# Editing a nanobody against an excisionase-family DNA-binding protein

The target is a bacterial DNA-binding domain protein of the excisionase family, and the binder is a nanobody (VHH) of 116 residues. Every structure and outcome here comes from computation, and none has been measured in an assay.

Target sequence: MPDNQRLNQEYDILSKKEVAAYLRLDEHTAYRMARKGEIPAYKVAGQWRFKKMMIEEWLEQNLKYEKQGGQ

Starting design: EVQLVESGGGLVQAGGSLRLFCAASGFSVSDWHIAWLRQAPGKRREWVALITILGSTYYADSVKDRFTISRDNAKNTVSLQMNSLKPEDTAIYFCARVRGVRYALWGQGTQVTVSS

Folding the sequences together gives this model.
Amino acid sequence: MPDNQRLNQEYDILSKKEVAAYLRLDEHTAYRMARKGEIPAYKVAGQWRFKKMMIEEWLEQNLKYEKQGGQ
Amino acid sequence: EVQLVESGGGLVQAGGSLRLFCAASGFSVSDWHIAWLRQAPGKRREWVALITILGSTYYADSVKDRFTISRDNAKNTVSLQMNSLKPEDTAIYFCARVRGVRYALWGQGTQVTVSS
């Protein structure tokens, strides 16, 4: 069914190692940020999960309003 | 030595086009999110466009459908194609490398001036 395929795409999930690599942060820093609620994440069976689409939208929103480096 | 160097700026009439280039040294542009920002006289630096490691692109509303960001891995550059330019696009344009959700390395900028 098309709905099942659409649901699988909506649940495209990055691992904690992949999120750290994506953000160009070490894994410890990325995990600390997720634990503090700074990165959109949720836990399933004691493991952090990261929806790819939410991570990219979160990155874009943060960069849109970032004031570092130029001020 | 890691650095970014912008080029391609200049003077252009309204309605015209320019292509800016951001050349990276000391790292591969394919391994980083790269953004374009601009700073108009008397204004704060504002975000213009972003290309992510995964190839997704994002644009500020003011440039959407007129500007295109792209990456050339062979030349180790990111470019910004600017079409239908307006006087309000006049600014110094910068590229920047992103770490986390912050800009971590900047180029020195290239001037774009759009005359009416």

Residues are numbered sequentially along each chain, not by an antibody scheme.

In the starting model, CDR1 and CDR2 cover target Y22 and R24 and reach the helical surface around target K52, E56 and E60. CDR3 hydrogen bonds to the target backbone at L23 and R24, lies against target W58, L59, N62 and L63, and continues to the loop bearing target E66. The binder's framework also takes part, with W47 against target E60 and K64, and W106 against target G69.

Each trial edits the template, meaning the best design so far, and is compared with it. Edits always refer to binder residues.

## Trial 1: R102H and Y103R

R102H and Y103R change neighbors in CDR3. R102 forms a salt bridge with target E66 and a hydrogen bond with target Q68, while Y103 lies against target L63 and E66 and hydrogen bonds to the L63 backbone.

All told, the double variant is predicted to bind far more weakly, so the template stays. The model cannot place it reliably, leaving no new contacts to interpret. Giving up a charge pair and an aromatic contact together may be too much, but their shares cannot be separated.

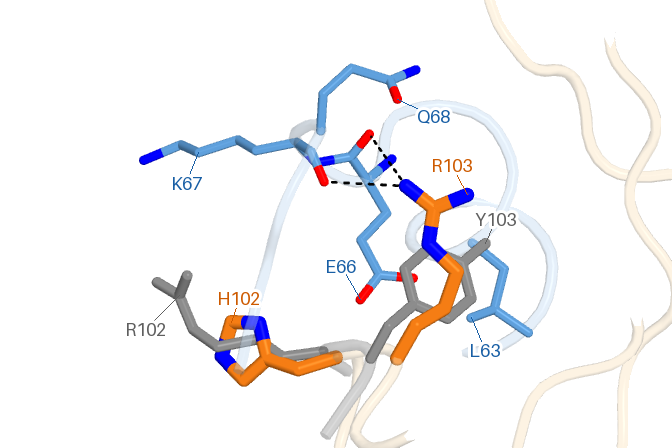
R102H and Y103R near target L63, E66, K67 and Q68, with old side chains in gray, new ones in orange and target residues in blue. Dashes in these pictures mark polar contacts in a single prediction; only those that persist from model to model count as bonds in the text.

## Trial 2: Y58K and A104D

Y58K replaces a CDR2 tyrosine that hydrogen bonds to target E56 and touches target E60. A104D changes a CDR3 residue with no consistent target contact.

Given these edits, the model expects improved binding, and both enter the template. K58 keeps the E60 contact but loses the hydrogen bond, and D104 stays off the interface. A positive charge may suit this acidic surface, although no salt bridge appears and neither edit is tested alone.

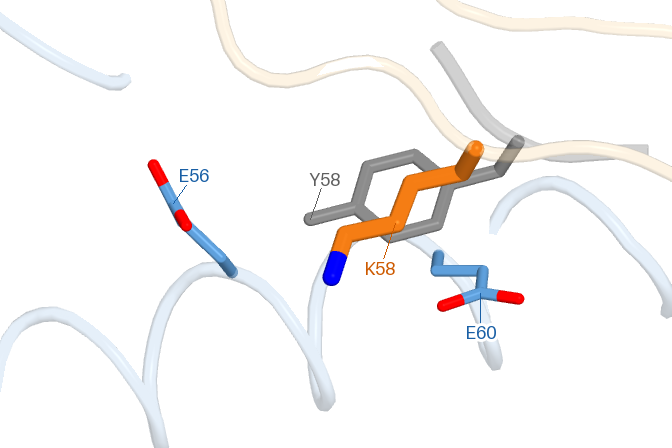
Y58K beside target E56 and E60.

## Trial 3: Y103R

Y103R now comes alone, replacing the CDR3 ring that rests against target L63 and E66.

The modelled interface after Y103R is plausibly less stable, and the edit is dropped. Arginine keeps the L63 contact and backbone hydrogen bond but loses E66, despite their opposite charges, while binder R99 gains a contact with target L25. A flat ring probably fills this space better than a flexible, charged chain.

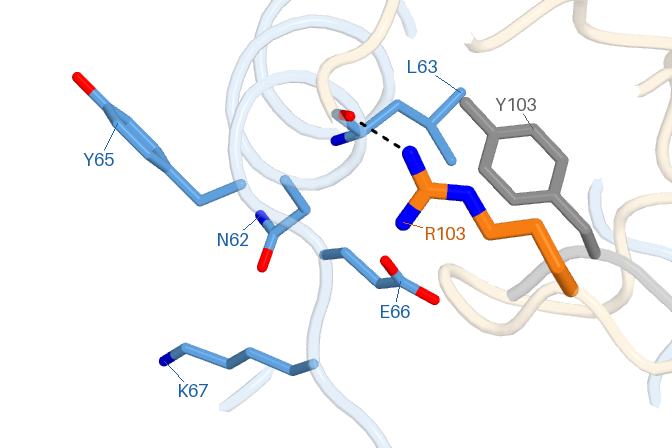
Y103R among target N62, L63, Y65, E66 and K67.

## Trial 4: K58R and V98T

K58R changes the CDR2 lysine touching target E60, and V98T puts a hydroxyl on the CDR3 residue touching target L63.

The variant is predicted to bind far less avidly than the template and is set aside. No dependable binding arrangement emerges. A polar group against leucine could be costly, as could arginine's larger head, so either edit may be responsible despite looking conservative.

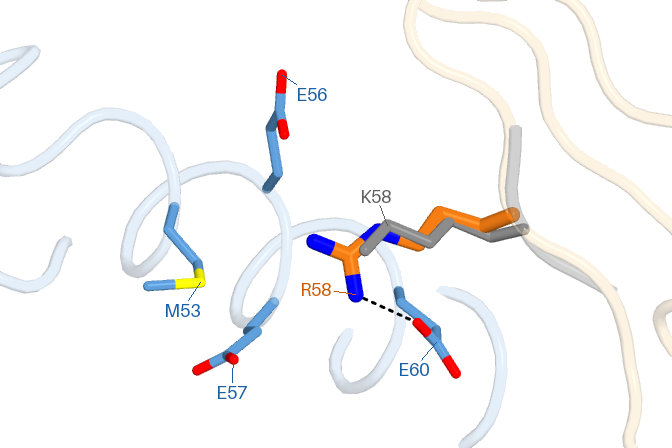
K58R with target M53, E56, E57 and E60.

## Trial 5: L54S

L54S shortens a CDR2 leucine that leans on target Y22 and K52.

For the binder carrying L54S, predicted association is favored over the template, and the edit is kept. S54 hydrogen bonds to target Y22 and E56, and nearby binder T52 regains a hydrogen bond to E56 and settles against it. A small hydroxyl-bearing side chain seems to satisfy polar groups that leucine can only lie beside.

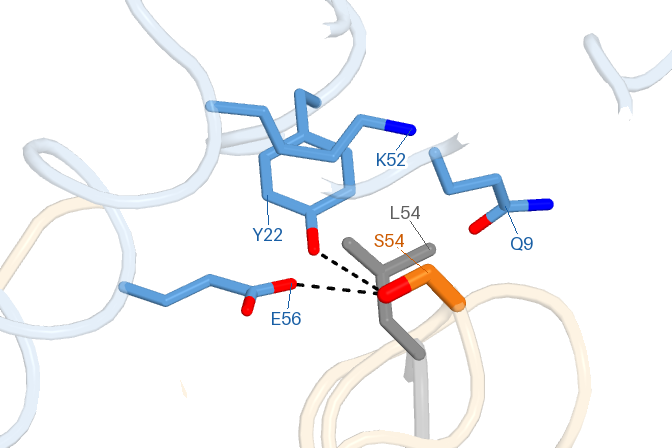
L54S near target Q9, Y22, K52 and E56.

## Trial 6: L50I

L50I moves the branch point of a CDR2 side chain that sits against target L63.

Note that L50I is expected to weaken the complex, so leucine stays. I50 only grazes L63, and binder T52 loses its hold on target E56. Isoleucine is similarly hydrophobic, which suggests that shape and reach are what matter here.

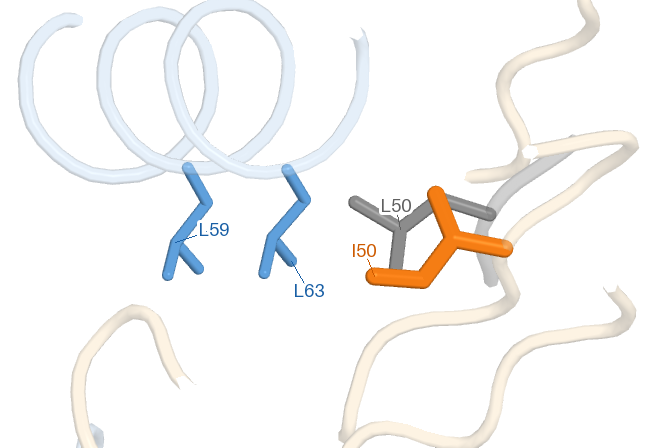
L50I facing target L59 and L63.

## Trial 7: V101P

V101P alters a CDR3 valine that contacts target W58 and N62.

All told, the V101P variant is computed to bind more strongly, and it becomes the template. Proline keeps those contacts and adds target M33. Its compact, nonpolar ring probably fits this largely hydrophobic patch, and its restricted backbone may steady the loop.

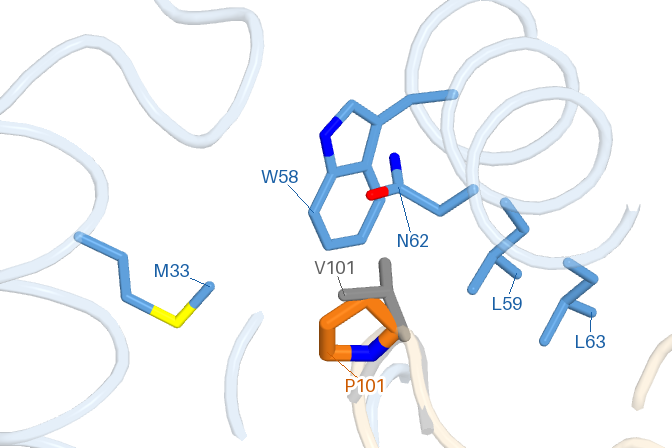
V101P among target M33, W58, L59, N62 and L63.

## Trial 8: S54F

S54F places an aromatic ring where the CDR2 serine hydrogen bonds to target Y22 and E56.

Given S54F, the model expects greatly diminished binding, and serine is retained. F54 touches Y22 but makes no hydrogen bonds, and binder P101 loses target M33. As with the original leucine, hydrophobic contact appears to be a poor substitute for polar pairing at this position.

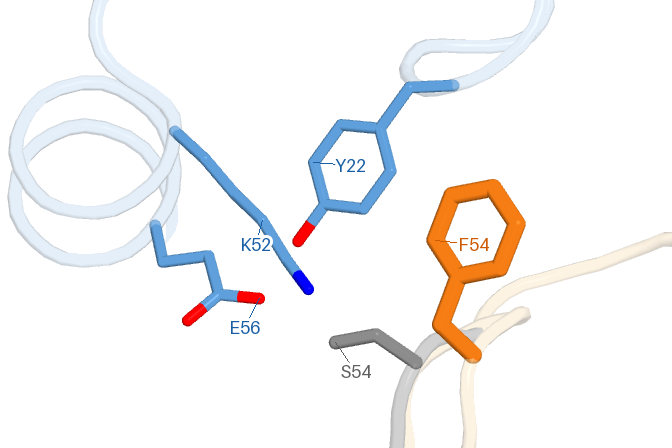
S54F beside target Y22, K52 and E56.

## Trial 9: W32S and P101W

W32S removes a CDR1 ring lying against target R24. P101W enlarges the CDR3 residue that meets target M33, W58 and N62.

The computed interface after these edits is much less stable, and neither is kept. S32 has no lasting contact, while W101 holds proline's partners and adds target L25. Binder D31 gains a salt bridge with target R24, and binder L50 reaches target L59.

However, binder R99 loses its hydrogen bond to the R24 backbone and sits close to that residue's like charge, and binder T52 no longer bonds to target E56. These disruptions and the missing W32 ring may outweigh the added contacts, though neither edit can be singled out.

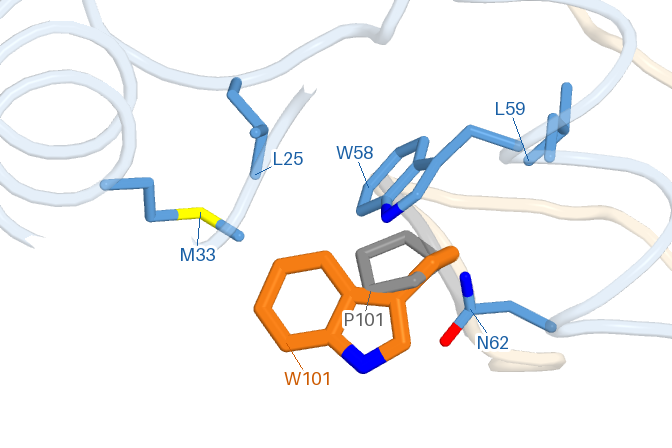
P101W with target L25, M33, W58, L59 and N62.

## Trial 10: I53S

I53S trims a CDR2 isoleucine resting on target Y22.

The I53S variant is predicted to bind about as well as the template, which stays in place. S53 only brushes Y22. Binder S54 gains a hydrogen bond to target K52, while binder T52 loses its bond to target E56. These shifts may balance out, and the isoleucine's bulk seems dispensable.

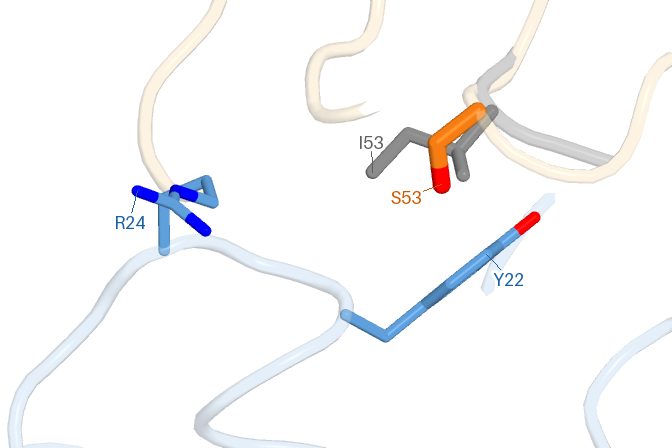
I53S near target Y22 and R24.

## Trial 11: T52Y and R99W

T52Y enlarges the CDR2 threonine that hydrogen bonds to target Y22 and E56. R99W replaces the CDR3 arginine that lies along target R24 and bonds to its backbone.

For the binder carrying both, modelled association is disfavored, and the template stands. Y52 touches target E56 and L59 and bonds to the E56 backbone, but the bond to Y22 disappears, as does the one from binder S56 to E56. W99 keeps arginine's contacts and adds target L25, and binder K58 forms a salt bridge with target E60. Tyrosine may crowd the CDR2 hydrogen-bond network, although a cost from R99W cannot be excluded.

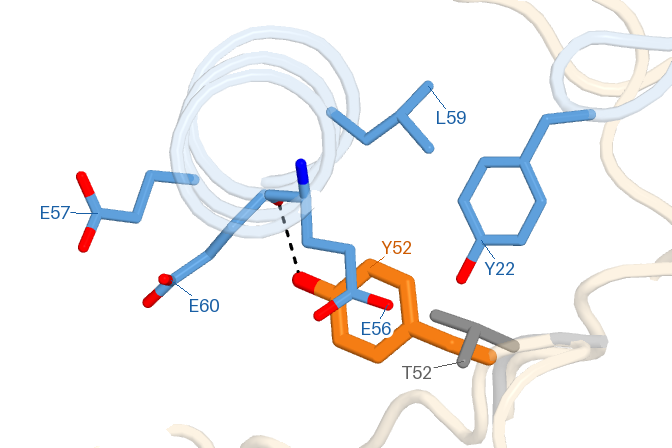
T52Y among target Y22, E56, E57, L59 and E60.

## Trial 12: G100N

G100N adds a side chain to the CDR3 glycine whose backbone hydrogen bonds to the backbone of target L23.

Note that G100N is expected to weaken the complex severely, so glycine remains. The model finds no convincing placement for this variant. The close approach of the backbones may leave no room for a side chain, or the loop may need a conformation that glycine adopts most easily.

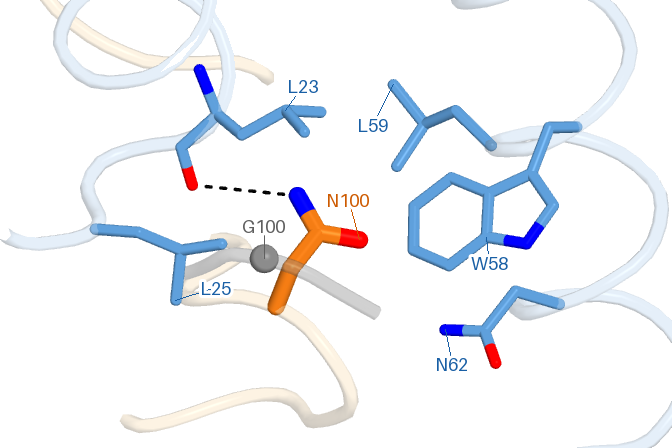
G100N with target L23, L25, W58, L59 and N62.

## Trial 13: I53Q and P101K

I53Q changes the CDR2 contact with target Y22, and P101K replaces the CDR3 proline against target M33, W58 and N62.

All told, this variant is predicted to bind more weakly and is discarded. Q53 still touches Y22, while K101 keeps W58 and N62 but loses M33. Since position 53 tolerates serine, the charged, flexible lysine is the likelier cause, though it is not tested alone.

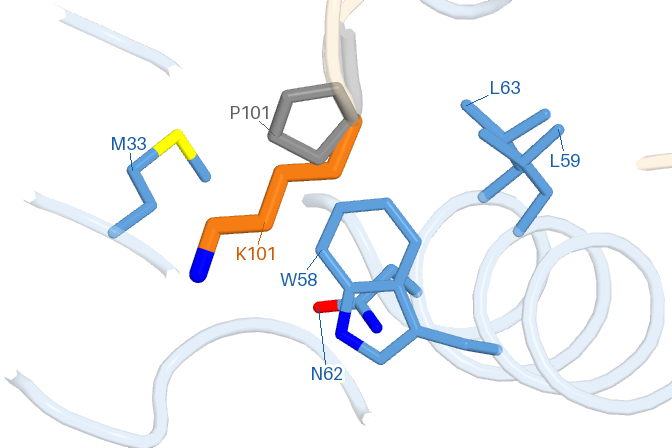
P101K near target M33, W58, L59, N62 and L63.

## Trial 14: K58M and P101L

K58M removes the CDR2 charge beside target E60. P101L puts leucine into the CDR3 site formed by target M33, W58 and N62.

Given this pair, the model expects diminished binding, and the template is unchanged. M58 touches target E56 as well as E60, and L101 trades target M33 for L59. The lost charge, the lost proline ring or both could account for the decline.

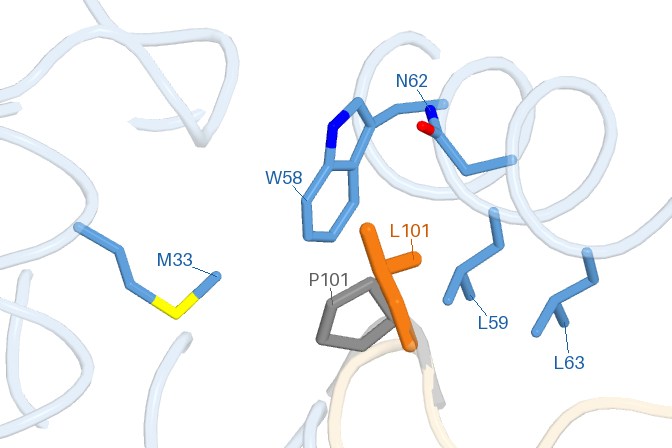
P101L facing target M33, W58, L59, N62 and L63.

## Trial 15: D31Y and S56N

D31Y changes a CDR1 residue that just skims target R24. S56N lengthens a CDR2 serine hydrogen bonded to target E56.

The modelled interface is plausibly as stable as before, and the edits are not carried forward. Y31 remains peripheral, while N56 keeps the hydrogen bond and lies against E56. Binder S54 switches a bond from target E56 to K52. The polar network seems able to rearrange at little cost.

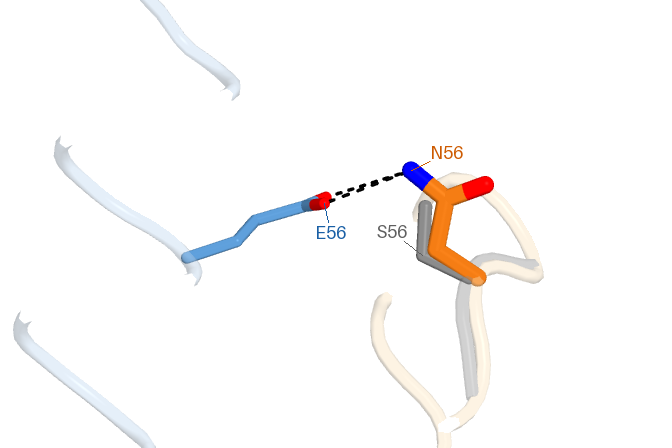
S56N beside target E56.

## Trial 16: H33R and K58L

H33R replaces a CDR1 histidine that touches target Y22 and L59 and bonds to the Y22 backbone. K58L changes the CDR2 lysine against target E60.

This variant is predicted to bind less avidly than the template and is left behind. R33 keeps the backbone bond and L59 but no longer rests against Y22, and L58 has no stable contact. Binder W47, L50 and T52 lose interactions with target E60, L63 and E56, respectively.

Meanwhile, binder R45 forms a salt bridge with target E66, binder W106 also reaches E66, and binder R99 touches target L25. The pattern suggests a shift away from the helical surface, which either edit could cause.

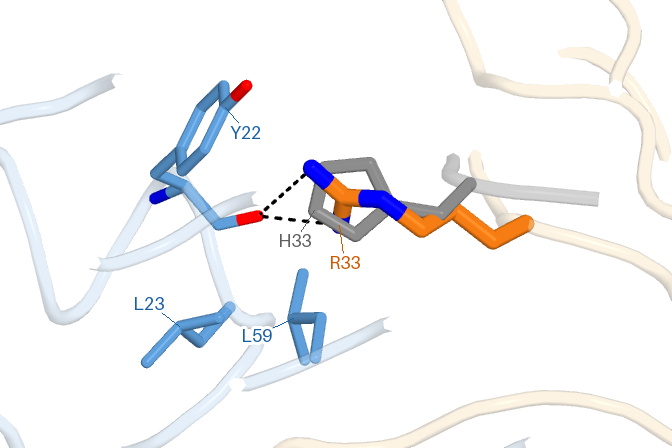
H33R with target Y22, L23 and L59.

## Trial 17: Y59P

Y59P alters a CDR2 tyrosine that has only a glancing contact with target E60.

For the binder carrying Y59P, computed association is disfavored, and tyrosine stays. P59 makes no persistent target contact, and binder T52 loses its hydrogen bond to target E56. Proline lacks a backbone NH and may distort the strand supporting CDR2, so the effect is probably indirect.

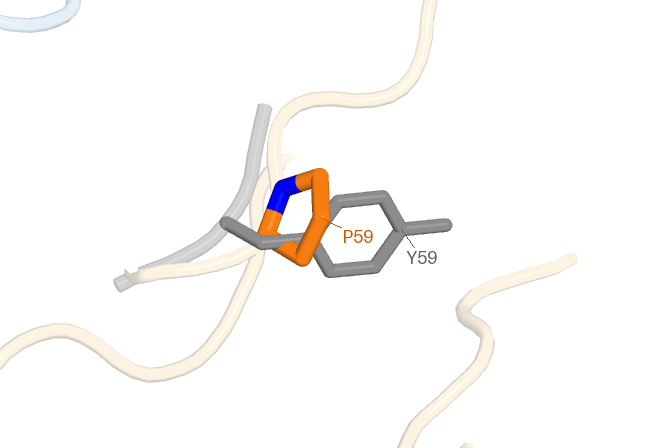
Y59P, with no target residue close enough to be drawn.

## The final design

The best design is the template from trial 7, carrying L54S, Y58K, V101P and A104D. It is predicted to bind far better than the starting design, and its interface is modelled with confidence.

Final sequence: EVQLVESGGGLVQAGGSLRLFCAASGFSVSDWHIAWLRQAPGKRREWVALITISGSTKYADSVKDRFTISRDNAKNTVSLQMNSLKPEDTAIYFCARVRGPRYDLWGQGTQVTVSS

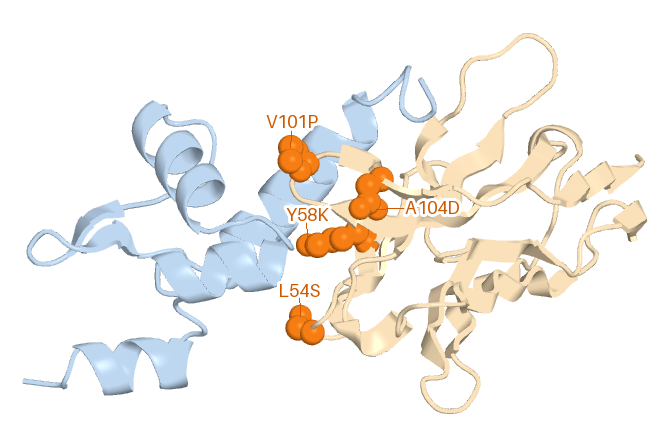
The whole final complex, with the target in pale blue, the binder in pale orange and side chains that differ from the start as orange spheres.

## What this target wants from a binder

Around target Y22 and E56, the predictions favor small hydrogen-bonding side chains, supplied by binder T52, S54 and S56. Position 54 prefers serine to leucine or phenylalanine, while positions 31, 53 and 56 appear more forgiving. Beside target E60, binder K58 is the best-supported choice, although every change there comes with another edit.

The target's hydrophobic surface appears to reward exact shape. The predictions favor binder P101 against target M33, W58 and N62, and binder L50 and Y103 against target L63, alongside V98. They also favor keeping binder G100 for its backbone pairing with target L23. Binder W32, H33 and R99 hold the target's Y22 to R24 stretch, with framework W47 and W106 completing the interface, though none of these is tested alone.

The predictions argue against hydrophobic bulk at binder position 54, isoleucine at 50, proline at 59, asparagine at 100 and arginine at 103. More broadly, they favor preserving the backbone hydrogen bonds and the polar network in CDR2 over adding contacts or salt bridges at their expense.